# Editing a nanobody against an AraC-family regulator

The target is an AraC-family helix-turn-helix regulatory protein from Pseudomonadota, possibly a single domain of it.

Target sequence: MQELAERINMTERTLARYSQKELGMSLHEWRQRLKVMKAMTMLNQGKTIESIAFDLGYASASAFIYMFKRWMGFTPDQFRKLYQ

Starting nanobody (VHH), numbered sequentially along the chain: QVQLVESGGGLVQAGGSLRLSCAASGRTYIIYIMGWFRQAQGKEREFVATILTVGGLTYYTNSVKGRFTISRDDATNTVYLQMNSLKPEDTAIYYCAASTSLNFGRATARSLYDYWGQGTQVTVSS

The two are predicted to dock like this:
Amino acid sequence: MQELAERINMTERTLARYSQKELGMSLHEWRQRLKVMKAMTMLNQGKTIESIAFDLGYASASAFIYMFKRWMGFTPDQFRKLYQ
Amino acid sequence: QVQLVESGGGLVQAGGSLRLSCAASGRTYIIYIMGWFRQAQGKEREFVATILTVGGLTYYTNSVKGRFTISRDDATNTVYLQMNSLKPEDTAIYYCAASTSLNFGRATARSLYDYWGQGTQVTVSS
Repeated sequence: MQELAERINMTERTLARYSQKELGMSLHEWRQRLKVMKAMTMLNQGKTIESIAFDLGYASASAFIYMFKRWMGFTPDQFRKLYQ
Repeated sequence: QVQLVESGGGLVQAGGSLRLSCAASGRTYIIYIMGWFRQAQGKEREFVATILTVGGLTYYTNSVKGRFTISRDDATNTVYLQMNSLKPEDTAIYYCAASTSLNFGRATARSLYDYWGQGTQVTVSS
């Protein structure tokens, strides 16, 4: 999103307002949703909870687990088990 | 804003098959969960099947497991419900539903779904 703002000569605040109008949610909310979707892909690839947390920029595995459960309704381990 | 249009309902004999389609249009990129609910005469709308649009995780109500299959075509934003081995008790109006939530743990709850189609009638005769 920052790169898009630079391409169209737009401030981050203006881009955040644009995304709220066009996407129906804040830019921050979109970024969090993208992190959750990336986490799902990494879980399906068999990556460890610790490596996922690190790659997504979380301070700890616990912080990642809390975020993931808040958004998905189950822990990363529970999610992985639902795929079989 | 998202619109859902169901098709494929009709009359079929017990043991037969039908395939329902639900075409989504509008801001479909905000939709992460899609599902099917059904409402029989005189009953409440009940959960049938759901699919997570990322990764394709599915869940079914017990009475349809092994007979119904939910699937999704990413290219067309269309969700399908393949209904095999149909029984008279499957007779209902079938509704397509979609949610902006990622909370698949609540995907059986009607309240999770923000968008609904008009419904398509499925009638299974004995």

All structures are computed, and each edit's effect is inferred from a model's assessment of the interface rather than measured.

## Y29→N and Y32→H

Predicted affinity is essentially unchanged by these CDR1 edits. Binder Y29 hydrogen-bonds to the backbone of target E22, whereas the shorter N29 only grazes target L23 and W30. H32 keeps the tyrosine's contact with target M37, adds W30 and hydrogen-bonds to R33. Gains and losses may cancel, and the starting design remains the baseline.

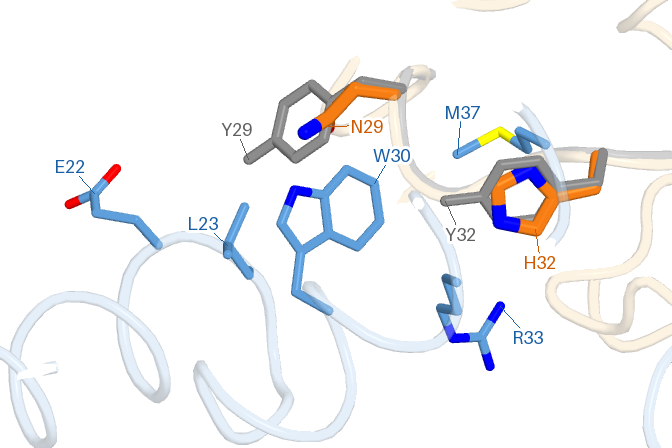
Y32→H and Y29→N near target E22, W30 and R33, with old side chains gray, new ones orange and target residues blue. Here and below, any dashes link polar atoms that lie close in one sampled model; some don't hold up in repeat predictions, and the text doesn't count them.

## V54→F and L102→M

This candidate is predicted to improve binding. In CDR2, F54 meets target M37 and M40 as valine did, but with a broad ring well suited to methionine side chains. In CDR3, flexible M102 stays against target R33 and V36 while giving up W71. Binder Y32 also loses target M37, so any benefit presumably lies in fit rather than additional partners. Both edits enter the baseline.

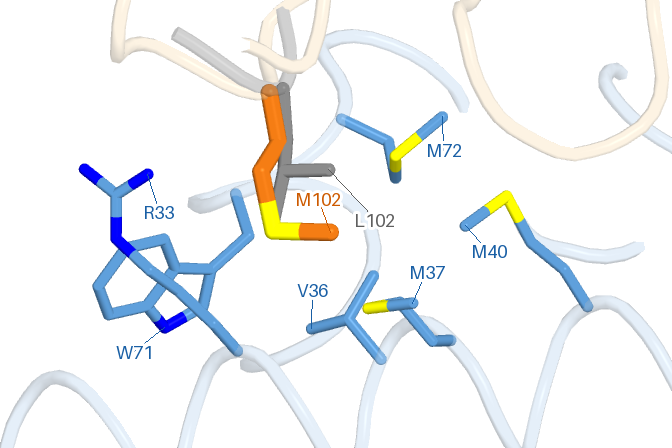
L102→M beside target R33, V36 and W71.

## L57→V and N103→D

Predicted affinity decreases, so neither edit is kept. V57 in CDR2 adds target F79 to leucine's contact with L82, but neighboring binder G55 loses its backbone hydrogen bond to target Y83. In CDR3, D103 retains the backbone bond to target W71 yet no longer rests on M72. A negative charge may be unwelcome beside these hydrophobic residues.

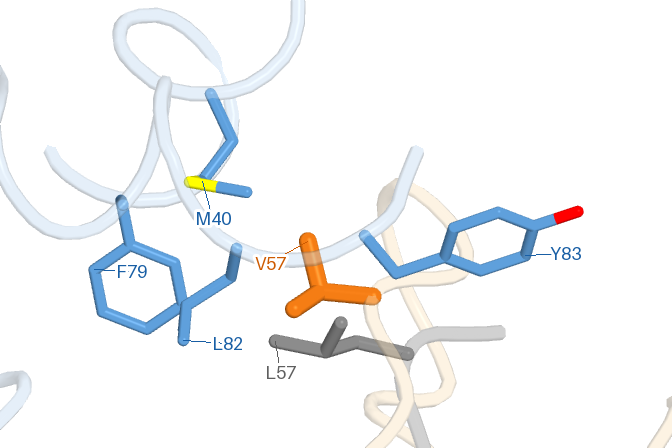
L57→V beside target F79, L82 and Y83.

## L57→Y, F104→V and G105→F

Together these edits are predicted to impair binding severely, and the baseline stands. The model cannot place the nanobody reliably, so the new contacts are unknown. In the baseline, binder L57 touches target L82, F104 lies against target F74, and both F104 and G105 make backbone hydrogen bonds with target M72. Removing one ring while adding bulk elsewhere could disrupt this arrangement.

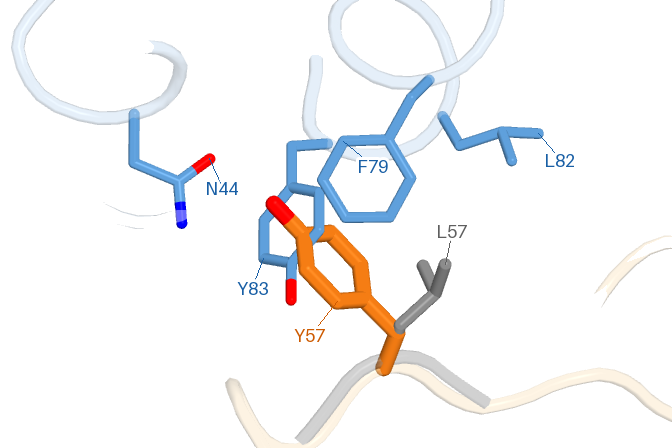
L57→Y near target F79, L82 and Y83, with the variant laid onto the earlier pose.

## Y29→R, I30→Y and M102→Q

A steep decrease in predicted affinity rules this candidate out. No dependable binding geometry emerges. The edits alter binder Y29's contacts with target E22 and L23, I30's with target M25, and M102's with target R33 and V36. Glutamine resembles methionine in length, but its polar amide may suit the surface of V36 poorly.

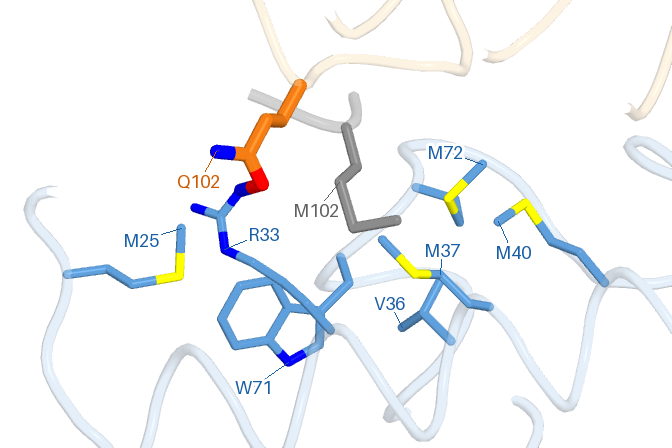
M102→Q near target R33, V36 and M37.

## F54→I, G55→V and M102→L

Binding is predicted to weaken, leaving the baseline unchanged. I54 still touches target M37 and M40, and L102 adds M37 to methionine's partners. V55 leans on target F79 and Y83, replacing glycine's backbone hydrogen bond to Y83. These extra contacts evidently do not compensate, perhaps because the ring at 54 is gone or valine restricts CDR2.

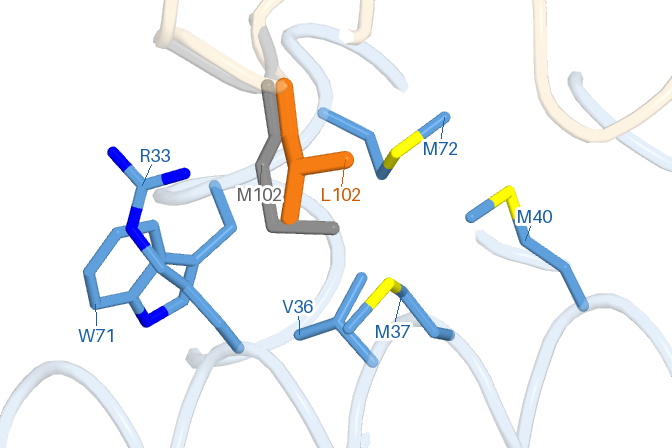
M102→L beside target R33, V36 and M37.

## F54→V and N103→M

The pair is predicted to impair binding and is dropped. Of phenylalanine's two partners, target M37 and M40, the smaller V54 reaches only M40. Binder L52 also loses target F79. M103 preserves the backbone bond to target W71 and extends its packing from M72 to G73, which may not offset the thinner CDR2 contact.

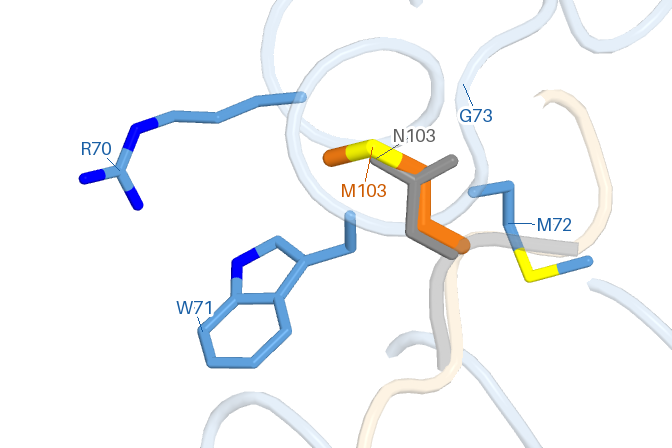
N103→M beside target W71, M72 and G73.

## Y29→I and F54→M

Predicted affinity falls, and the baseline is retained. Binder Y29 hydrogen-bonds to target E22 and rests on L23, but I29 finds no lasting partner. M54 keeps target M37 and M40. The lost CDR1 contact is the visible change, although exchanging a rigid ring for a flexible chain at 54 may also matter.

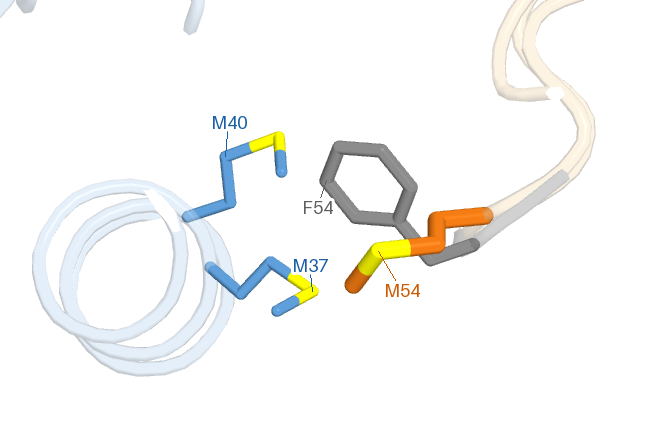
F54→M beside target M37 and M40.

## Y29→L, L57→F and S101→A

This combination is predicted to impair binding heavily and is discarded. L29 loses tyrosine's hold on the target, while binder position 101 makes no stable contact as either serine or alanine. F57 trades target L82 for M40, F79 and Y83, and the nanobody shifts. Binder G55 loses its bond to target Y83, and N103 stops packing against target M72. The ring at 57 may fit only by displacing the loops.

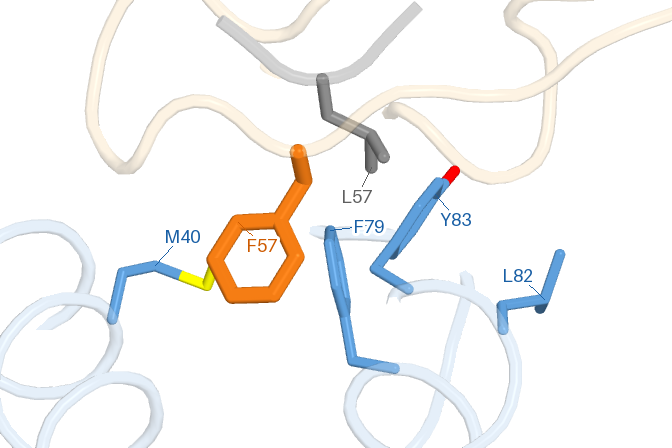
L57→F among target M40, F79, L82 and Y83.

## R27→H, Y29→W and G105→Y

Predicted affinity increases. W29 exchanges target E22 and L23 for T14, Y18 and W30, bringing its large indole against aromatic partners. Y105 keeps glycine's backbone bond to target M72 and adds packing on G73 and F74. This new ring surface plausibly outweighs the losses: H27 merely brushes target E22 and lacks arginine's bond to the K21 backbone, and binder G55 releases target Y83. All three edits join the baseline.

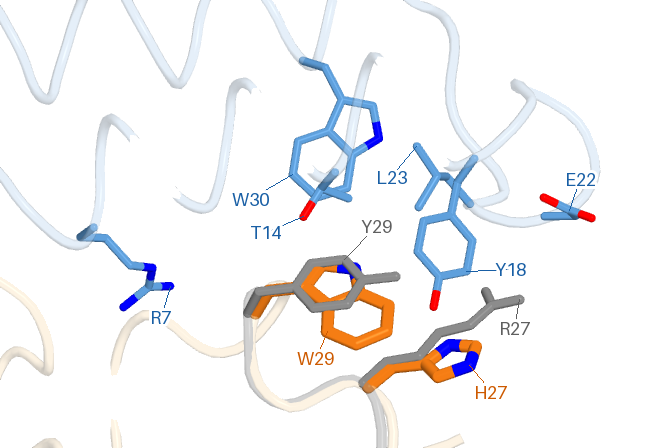
Y29→W and R27→H near target Y18, E22 and W30, with the old binder laid onto the new pose.

## Y32→W, F54→W and Y105→F

These aromatic swaps decrease predicted affinity and are not adopted. W32 keeps target R33 and M37, and F105 has the same partners as tyrosine. W54 retains target M37 and M40 but loses L4 and R7, which F54 reaches in the current baseline. Larger rings recruit nothing new here and may fit less neatly.

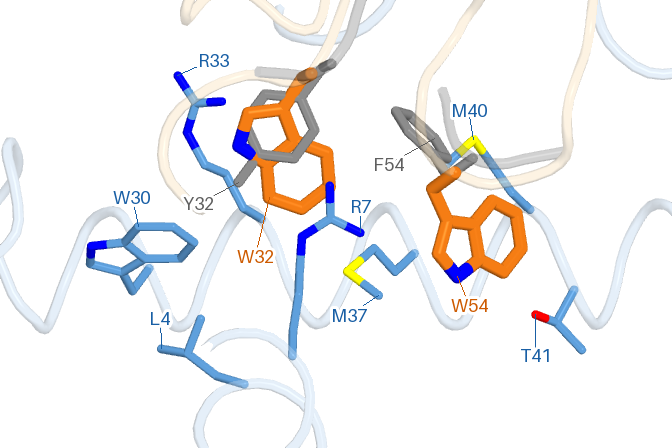
F54→W and Y32→W near target L4, R7, R33, M37 and M40.

## L57→M, M102→F and F104→N

Binding is predicted to suffer greatly, so the baseline holds. The modelled placement is too uncertain to reveal new contacts. Binder L57 previously met target L82, M102 met target R33 and V36, and F104 met target F74. A rigid ring at 102 could crowd the target helix, while N104 offers little hydrophobic surface.

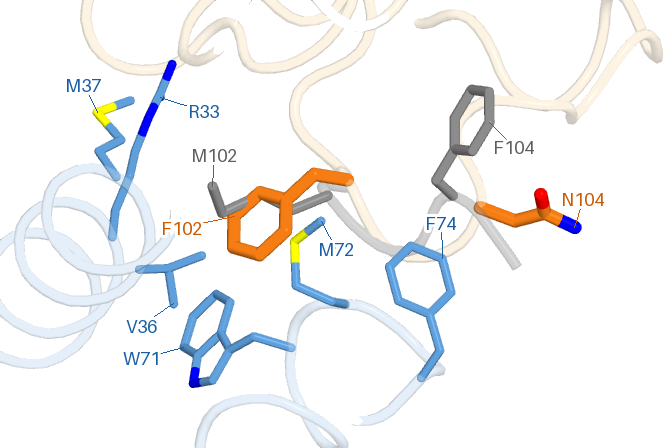
M102→F and F104→N near target R33, V36, M72 and F74.

## T28→S and L52→I

Predicted affinity drops sharply, and both edits are set aside. The model finds no convincing docked arrangement. Binder T28 in CDR1 only skims target R7, whereas L52 in CDR2 packs against target F79. Isoleucine branches closer to the backbone and might disturb that fit, but the contacts do not explain so large an effect.

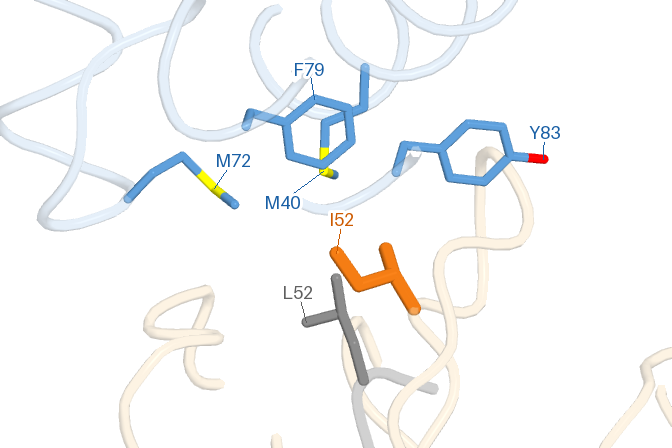
L52→I near target M40, M72 and F79.

## Y32→F and L57→I

These edits are predicted to improve binding and form the new baseline. Without the hydroxyl, F32 keeps target R33 and swaps M37 for W30. I57 reaches target F79 and Y83 as well as leucine's partner L82, and binder F104 gains L82 too. CDR2 and CDR3 now appear to cover this hydrophobic patch more fully, though either edit could be responsible for the gain.

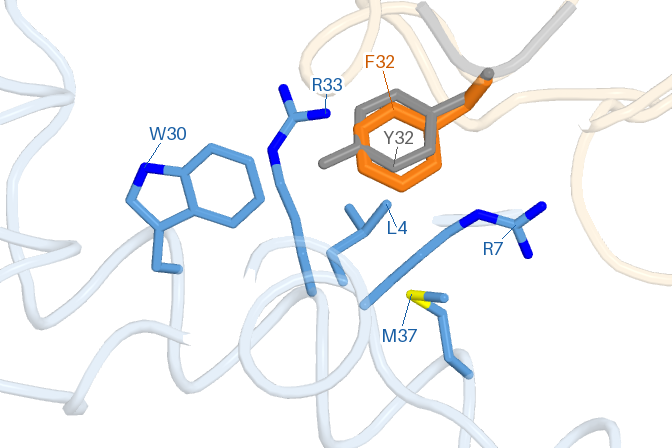
Y32→F beside target W30, R33 and M37.

## W29→V and Y105→E

A large decrease in predicted affinity keeps this pair out of the baseline. Binder W29 now packs against target W30, whereas V29 makes only a glancing contact with target L23. E105 preserves the backbone bond to target M72 and still touches G73 and F74. Losing both rings and placing a carboxylate beside target F74 probably makes the packing poorer.

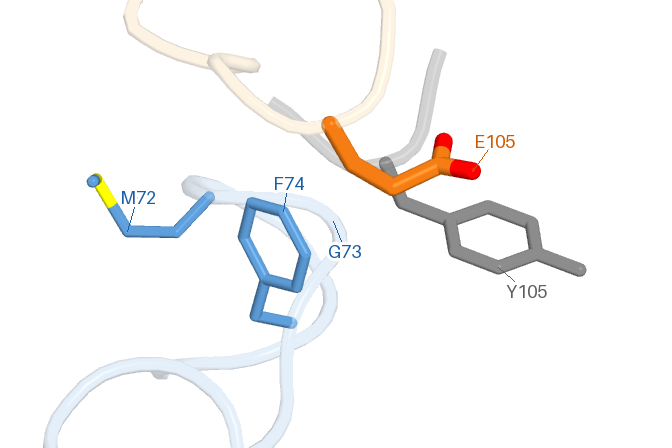
Y105→E beside target M72, G73 and F74.

## L52→F, T100→S and Y105→R

This candidate is predicted to impair binding and is not carried forward. F52 keeps target M72 but trades F79 for M40. In CDR3, S100 retains threonine's backbone hydrogen bond to target R33. R105 still lies against target G73 and F74, but bonds to the G73 backbone in place of M72. The changes at either 52 or 105 could account for the decline.

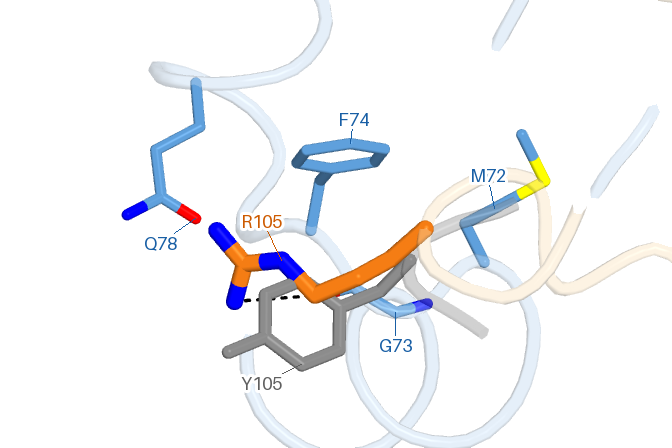
Y105→R beside target M72, G73 and F74.

## I57→L and F104→N

Predicted affinity decreases substantially, and the baseline stays. L57 loses target Y83. N104 keeps its backbone bond to target M72 and its contact with F74 but loses L82, while binder N103 stops packing on target M72. New CDR1 contacts with target R7 and T14 do not make up for this, suggesting that backbone bonds need hydrophobic packing alongside them.

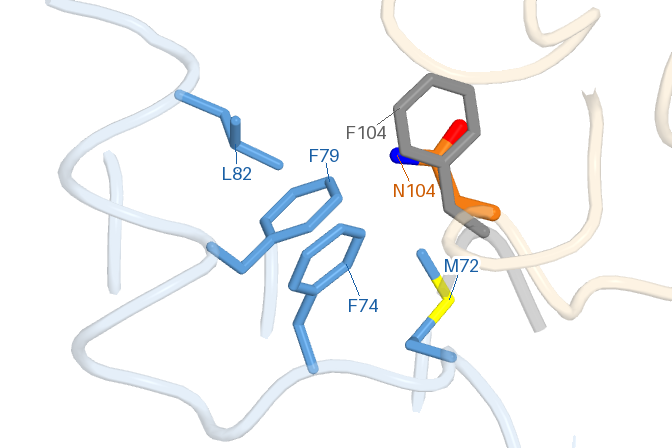
F104→N near target M72, F74 and L82.

## F32→L, L52→I and F54→M

The three edits are predicted to weaken binding drastically and are rejected. No reliable complex is obtained. They remove the binder's rings from target W30 and R33 (position 32) and from M37 and M40 (position 54), and reshape the contact with M72 and F79 (position 52). Both candidates carrying I52 lack a trustworthy placement, which casts suspicion on that edit without isolating it.

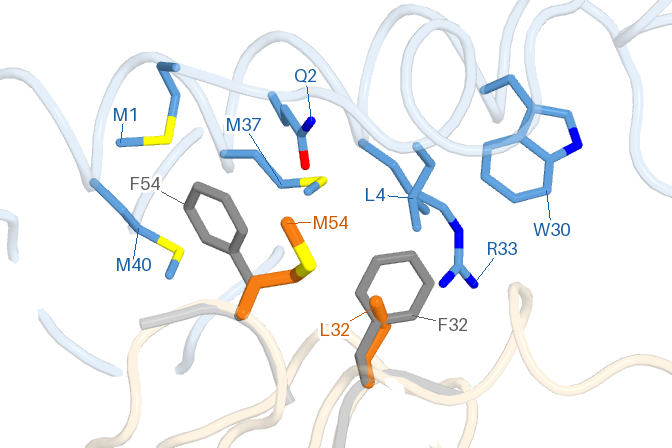
F54→M and F32→L near target W30, R33, M37 and M40, with the variant laid onto the earlier pose.

## The resulting design

The best design carries R27→H, Y29→W, Y32→F, V54→F, L57→I, L102→M and G105→Y. Its predicted binding is much stronger than the starting nanobody's, and the modelled interface is moderately confident.

Final sequence: QVQLVESGGGLVQAGGSLRLSCAASGHTWIIFIMGWFRQAQGKEREFVATILTFGGITYYTNSVKGRFTISRDDATNTVYLQMNSLKPEDTAIYYCAASTSMNFYRATARSLYDYWGQGTQVTVSS

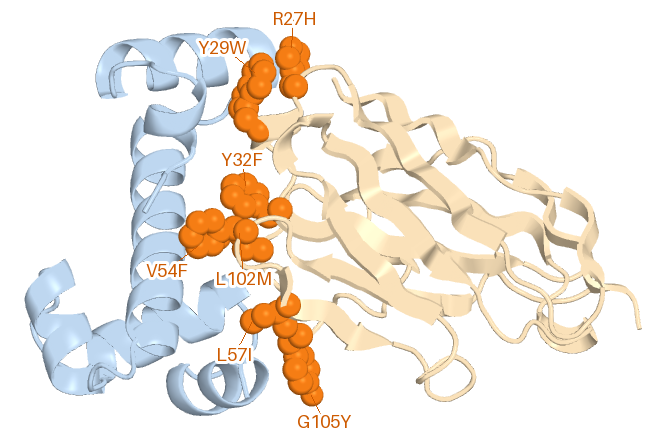
The final complex, with the target pale blue, the binder pale orange and side chains that differ from the start as orange spheres.

## What the predictions favor

Because edits always came in groups, individual preferences remain inferences. In CDR1, the predictions favor aromatic W29 and F32, which join binder I30 around target W30. In CDR2, they favor F54 against target M37 and M40, L52 against target M72 and F79, and I57 across target F79, L82 and Y83.

In CDR3, binder T100 makes a backbone hydrogen bond to target R33, and flexible, nonpolar M102 covers target R33, V36 and M72. Binder N103, F104 and Y105 pair through their backbones with target W71 and M72, while the rings at 104 and 105 pack against target F74.

The predictions discourage aliphatic residues at binder position 29, aromatic ones at 57, replacing L52 or F54, removing the ring at 104, and charge at 103 or 105. Overall, they favor well-fitted hydrophobic side chains around an intact CDR3 backbone pairing.